# Reading a minibinder interface on Lrp, side chain by side chain

Our target is Lrp, from Pseudomonadota: MTHIKPLDRTDIRILEHLQREGRCSIVELAEAISLSPSPCLARTRRLEQSGIISGYAARVTLNKLGNNLVVFSEITLNSHYPSDFIKFESGACKYREIVECYNISGGYDYLLKIIAPNLHRFQDLMDRLLDDEIGIAKFASRVVLRQPWQWREEPLSEIATGQASWS

Our starting minibinder has 63 residues: RGGVALVMEDGVIYLEVDPDAPDALEAAQILLEFLEESARDGWNTPRARRLIAQAREIIRELQ

Here is the predicted structure of the unmutated complex.
Amino acid sequence: MTHIKPLDRTDIRILEHLQREGRCSIVELAEAISLSPSPCLARTRRLEQSGIISGYAARVTLNKLGNNLVVFSEITLNSHYPSDFIKFESGACKYREIVECYNISGGYDYLLKIIAPNLHRFQDLMDRLLDDEIGIAKFASRVVLRQPWQWREEPLSEIATGQASWS
Amino acid sequence: RGGVALVMEDGVIYLEVDPDAPDALEAAQILLEFLEESARDGWNTPRARRLIAQAREIIRELQ
Repeated sequence: MTHIKPLDRTDIRILEHLQREGRCSIVELAEAISLSPSPCLARTRRLEQSGIISGYAARVTLNKLGNNLVVFSEITLNSHYPSDFIKFESGACKYREIVECYNISGGYDYLLKIIAPNLHRFQDLMDRLLDDEIGIAKFASRVVLRQPWQWREEPLSEIATGQASWS
Repeated sequence: RGGVALVMEDGVIYLEVDPDAPDALEAAQILLEFLEESARDGWNTPRARRLIAQAREIIRELQ
């Protein structure tokens, strides 16, 4: 069994800062966490190489691009064999409007996050999904009325207890 | 859960309301605005008209 060095507090501080300031320089990052640039770079590269940092991306304020609605759709499938889940997931995956898909415990099978420019386009998407016959028995969709706050930092220190590995 | 949902069941699409939800009136009003905007932009199918009529009735009942 291969053992990889567990994350330490400094690694968590790097991750927390990068969640806020993903485009900062290594010098800026090192200053923020009170580390010299060389060890900061080495740690950051290891976090990237290990896949703990899976990537960097811009966050976009959709309202500044144009009209949009965000919809959460609860999906119930006709049948619950493993192939039924694969069929649904494969079919849903081809629509760019479906930005998040969760297999959920409870009274329905999937929760989808859907972004569309208007309700007509949302309905067109749902009609296409139904026409694809990917096993949808029922859906219930709720339009997001307000988003009181945007993205927030994930609770990295609470999740990390030395269990994540890096190389 | 929000007080109004767009539901498909047995091939029928309709609005489902929880009249006791504190946000039900606001949700119905916002949904009606979306429906009417889409109708002005050319989405004037029988389904769109039914949903608009249903949203208006929900609002009347909650006021």

Let's look at the site. The binder's first strand pairs with a target strand, through backbone hydrogen bonds from L6 to target S141 and from M8 to target F139. Its first helix covers the target's hydrophobic L119, V143 and L145, while its second reaches the polar Q123 and D127. Every residue we meet numbered above 63 belongs to the target, and the rest to the binder.

All structures and binding effects here are computed predictions, not measurements.

## L31->W

We begin in the first helix, where L31 only grazes target L119 and V143. The L31->W variant is predicted to bind more strongly. Tryptophan rests against L119, R142 and V143, and binder D23 picks up L145. The large ring likely fills space that leucine leaves open. This becomes the running best.

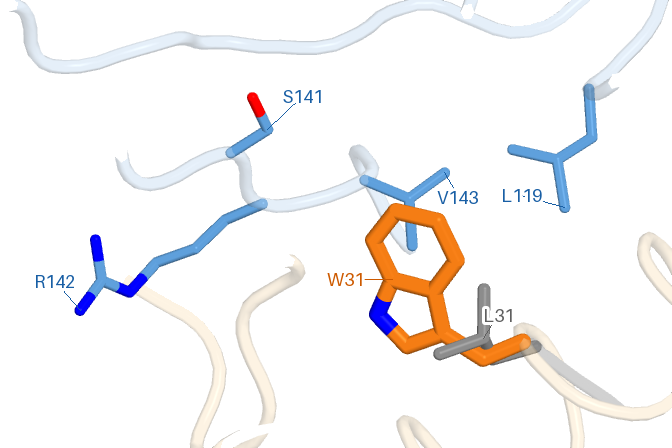
L31->W, with the old side chain gray, the new one orange, and target L119, S141, R142 and V143 blue. These views use one predicted model apiece and draw its polar contacts as dashes; the description keeps to bonds found in a majority of the models.

## E9->Y/L51->H

E9, on the first strand, forms a salt bridge with target K138; L51, in the second helix, brushes Q123. Per the model, binding after E9->Y/L51->H moves neither clearly up nor down. Tyrosine still lies against K138, perhaps making up for the lost charge pair. We keep neither substitution.

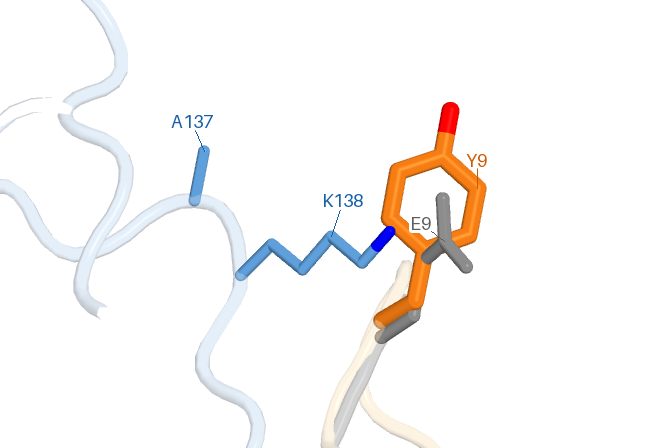
E9->Y beside target A137 and K138.

## E26->I

E26, in the first helix, just reaches target L145. With E26->I, the binder is predicted to hold the target much like the running best. Isoleucine finds no lasting partner, so its hydrophobic surface seems to go unused. E26 stays.

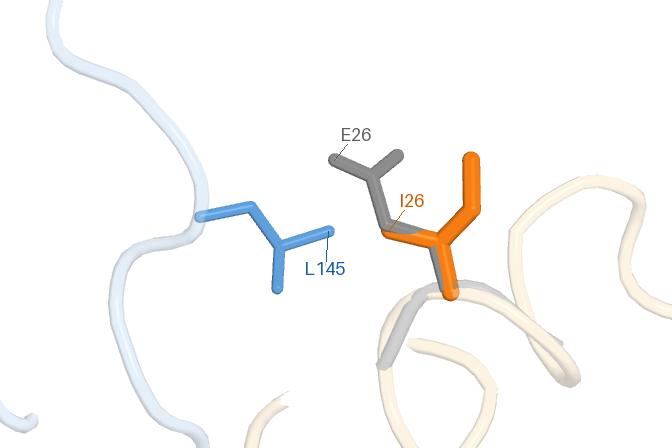
E26->I near target L145.

## R1->Y/S38->H

The terminal R1 forms a salt bridge with target E74 and leans on R142; S38, in the first helix, hydrogen-bonds to the H120 backbone. As a result of R1->Y/S38->H, predicted affinity decreases. Tyrosine only skims R142, and histidine sits against H120 without the hydrogen bond. Either lost polar link could be responsible, and we drop the pair.

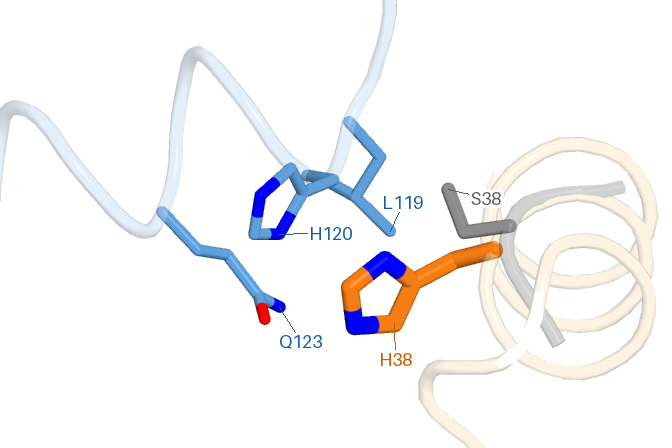
S38->H with target L119, H120 and Q123.

## W31->T

Back to W31, which lies across target L119, R142 and V143. The modelled effect of W31->T on binding, judged against the running best, is a reduction. Threonine makes no stable contact, and binder D23 lets go of L145. Size appears to matter here, and tryptophan stays.

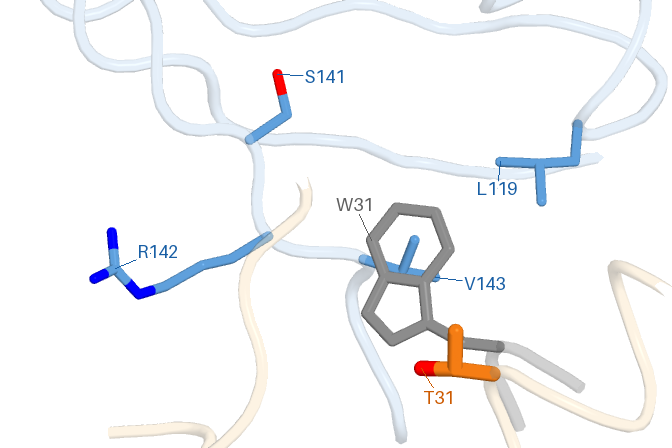
W31->T facing target L119, S141, R142 and V143.

## R1->K/L6->R

R1 pairs with target E74, and L6 shares a backbone hydrogen bond with S141. The R1->K/L6->R change is predicted to hurt binding badly. The binder can no longer be placed reliably, so we have no new contacts to read. A long, charged side chain near target F122 may disrupt the strand pairing, though this step does not isolate it. We keep neither.

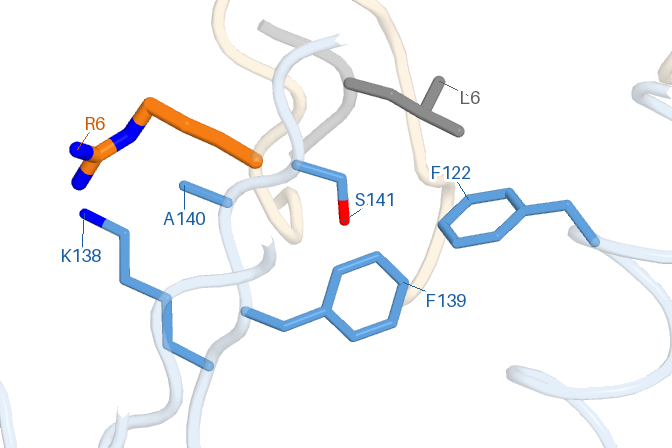
L6->R, laid onto the earlier design's pose, with target F122 and K138 through S141.

## L6->Q/E9->N

Both positions lie on the first strand, L6 opposite target S141 and E9 paired with K138. The L6->Q/E9->N variant is predicted to bind far less strongly, and we leave it behind. Its placement is uncertain. Since an earlier step gives up the E9 salt bridge at little cost, suspicion falls on a polar residue at position 6, although N9 may contribute.

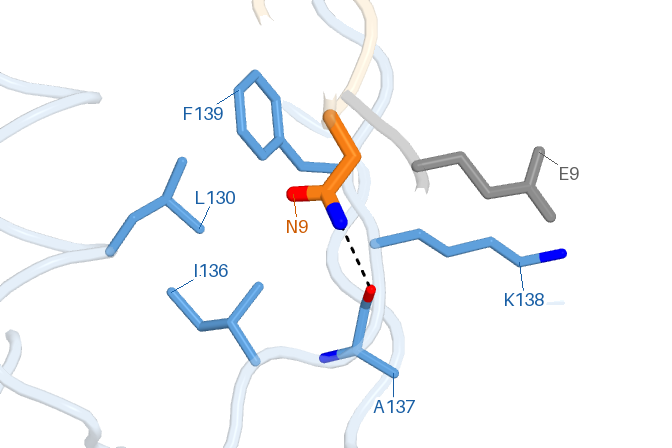
E9->N near target L130 and I136 through F139.

## V7->L/M8->I

On the same strand, V7 meets target A140, and M8 lies against L130, K138 and F139. Per the model, binding after V7->L/M8->I moves sharply downward. No dependable complex emerges. Both substitutions remain hydrophobic, so shape is a plausible cause: leucine adds bulk, and isoleucine branches close to the backbone. The running best stands.

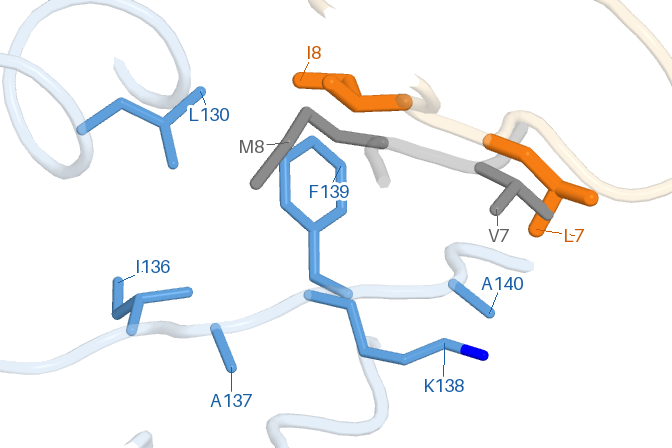
V7->L/M8->I against target L130 and I136 through A140.

## A5->S/S38->H

A5, on the first strand, touches target R142, and S38 bonds to the H120 backbone. With A5->S/S38->H, the binder is expected to hold the target more loosely. Its position is unresolved. Two variants predicted to be weaker now share H38, which suggests a cost without isolating it. We carry neither substitution forward.

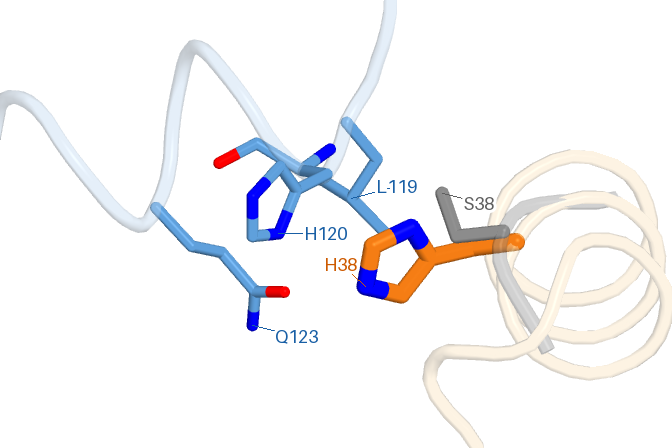
S38->H beside target L119, H120 and Q123.

## W31->T/W43->V

W31 covers target L119, R142 and V143, while W43, in the loop between the helices, rests on H120. As a result of W31->T/W43->V, computed affinity decreases. There is no trustworthy arrangement to inspect. W31->T is already unfavorable alone, so we learn little about position 43, and both tryptophans stay.

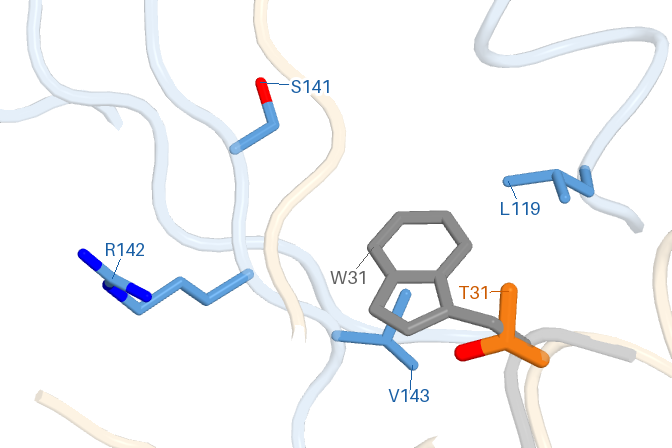
W31->T with target L119, S141, R142 and V143.

## R1->S/I13->W

R1 engages target E74 and R142; I13, on the second strand, hardly reaches D127. The predicted effect of R1->S/I13->W on binding is a large improvement. Tryptophan spreads over Q123, M126, D127 and F139, spanning the target's helix and strand. Serine keeps R142 but loses the salt bridge, and binder S38 loses its hydrogen bond. The ring is thus the likelier source of the gain, though it is never tested alone. Both join the running best.

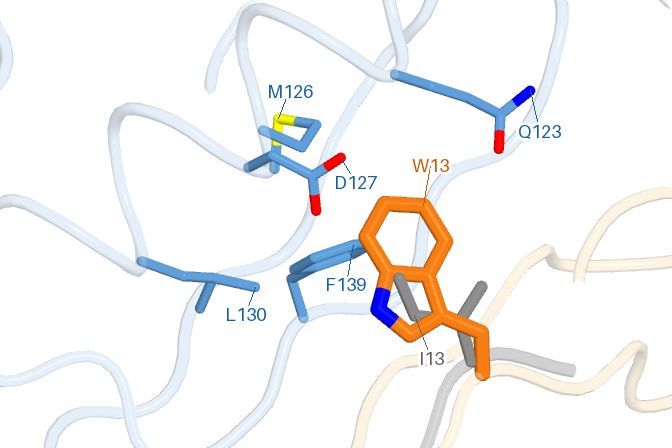
I13->W among target Q123, M126, D127, L130 and F139.

## I30->V/A48->T

I30, in the first helix, contacts target V143 and L145; A48, in the second, has no regular partner. The I30->V/A48->T change helps predicted binding. Valine preserves both contacts, and threonine adds a hydrogen bond to Q123, which may account for the gain. We carry both forward.

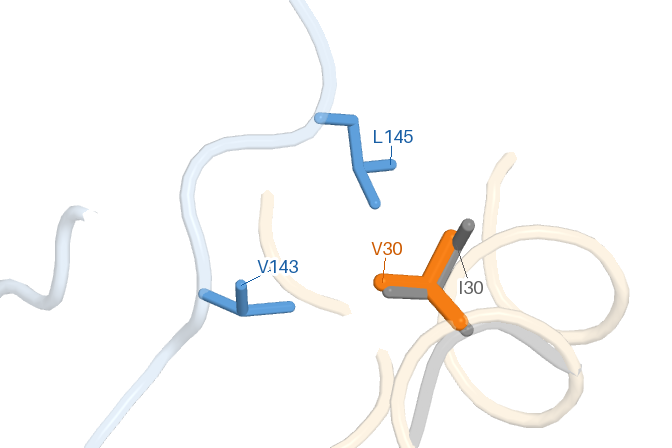
I30->V beside target V143 and L145.

## M8->K/F34->L

M8 lies against target L130, K138 and F139, and F34, in the first helix, against L69, L119 and V143. The M8->K/F34->L variant is predicted to bind less strongly. Lysine keeps the strand pairing and gains a salt bridge to D127, while leucine loses V143. Nearby, binder W13 loses D127, W31 loses L119, and R47 loses its hydrogen bond to Q123. The new charge may be unsettling its neighbors. We set this variant aside.

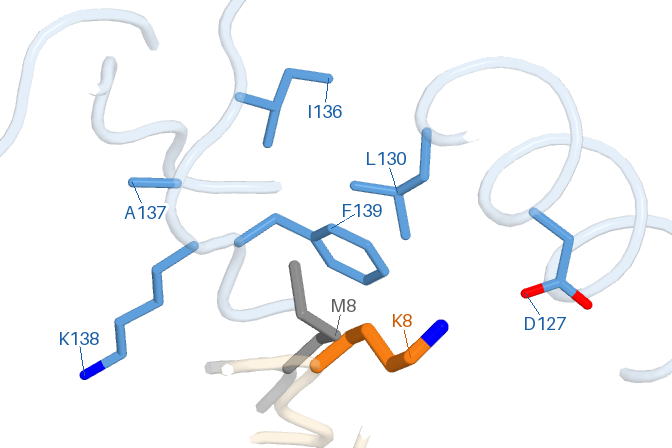
M8->K with target D127, L130 and I136 through F139.

## D23->E/F34->L

D23, early in the first helix, touches target L145, and F34 again starts on L69, L119 and V143. Per the model, binding after D23->E/F34->L moves upward. Glutamate keeps L145, leucine gives up V143, and binder W31 loses L119, so the contacts don't explain the gain. The result does point to lysine as the likelier problem in the previous step. Both substitutions enter the running best.

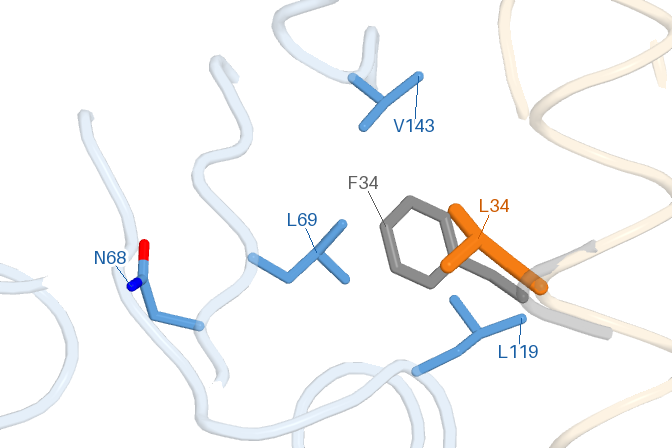
F34->L among target N68, L69, L119 and V143.

## R47->E

R47, in the second helix, hydrogen-bonds to target Q123 and forms a salt bridge with D127. With R47->E, the modelled binder holds the target more loosely. Both bonds vanish, leaving a faint touch on Q123, and binder W13 loses F139. Glutamate probably also repels the negative D127. Arginine stays.

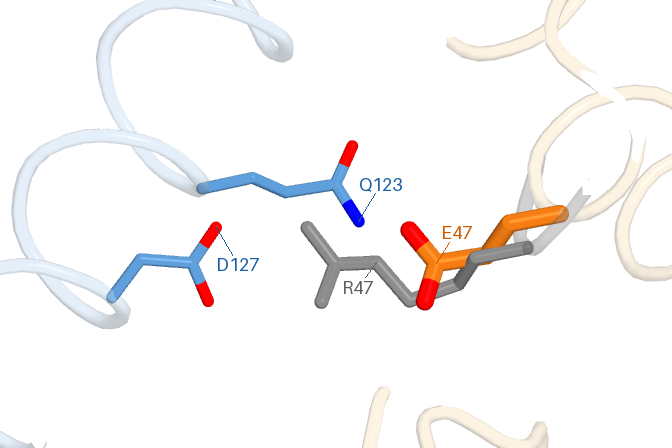
R47->E facing target Q123 and D127.

## M8->H/V12->R

M8 now rests on target L130 and F139; V12, on the second strand, makes no consistent contact. After M8->H/V12->R, predicted affinity roughly holds. Histidine retains both contacts and the backbone bond, and arginine stays off the target, which likely explains the tolerance. The running best is unchanged.

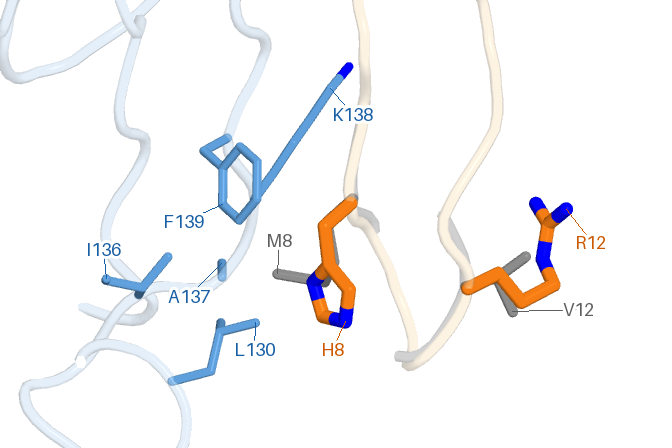
M8->H/V12->R with target L130 and I136 through F139.

## S1->Y/V7->F

S1 lightly brushes target R142, V143 and L145, and V7 sits against K138 and A140. The computed effect of S1->Y/V7->F on binding is a reduction. Tyrosine only grazes R142 and phenylalanine loses K138, although binder E26 gains a salt bridge to R146. A ring may be too bulky at position 7, consistent with the earlier leucine variant. We keep neither.

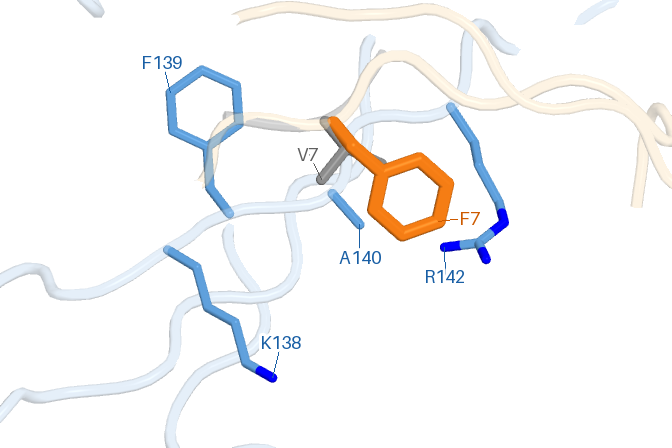
V7->F beside target K138, F139, A140 and R142.

## V4->A/R47->Y

V4, on the first strand, skims target S141 and R142, while R47 bonds to Q123 and D127. The V4->A/R47->Y change is predicted to hurt binding severely. Neither new residue maintains a contact. Losing arginine's bonds probably matters, and alanine may weaken the strand. Both substitutions are dropped.

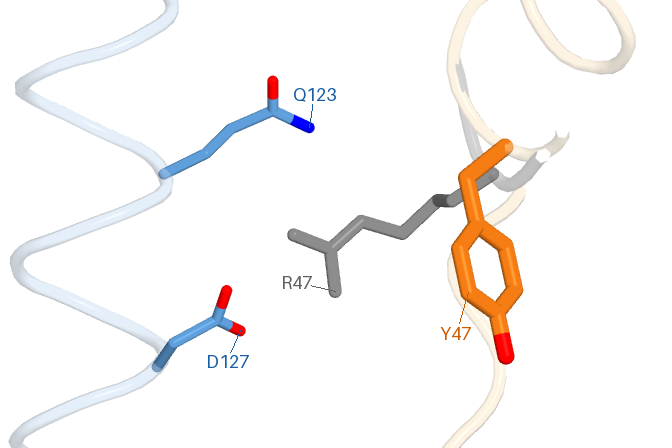
R47->Y near target Q123 and D127.

## What this target wants

The best design overall carries R1->S/I13->W/D23->E/I30->V/L31->W/F34->L/A48->T and is predicted to bind far better than the start, with a confidently modelled interface.

Here is its sequence: SGGVALVMEDGVWYLEVDPDAPEALEAAQVWLELLEESARDGWNTPRTRRLIAQAREIIRELQ

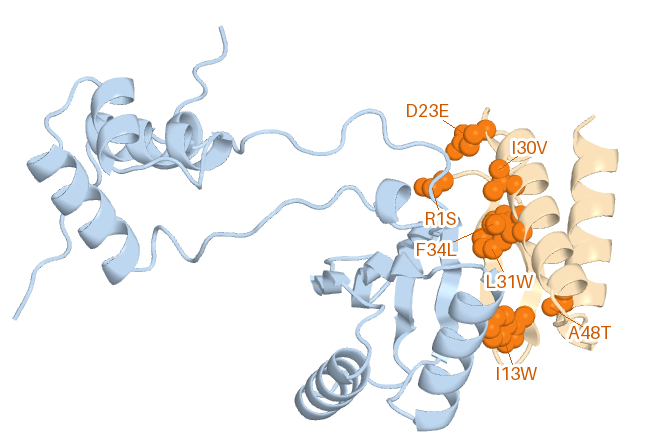
The final complex, with the target pale blue, the binder pale orange, and side chains that differ from the start as orange spheres.

So what do the predictions favor? First, a binder strand paired with target F139 through S141, with leucine at 6, a compact valine at 7, and methionine at 8, where histidine also appears tolerable. Second, large aromatic rings at 31, over target R142 and V143, and probably at 13, against Q123, M126, L130 and F139. Moderate hydrophobic residues suffice at 30 and 34. Third, polar partners for target Q123 and D127: arginine at 47, perhaps helped by threonine at 48.

They disfavor a small residue at 31 and a negative charge at 47. Less certainly, because the evidence comes from paired substitutions, they also disfavor polar residues at 6, extra bulk at 7, isoleucine or lysine at 8, histidine at 38 and tyrosine at 47.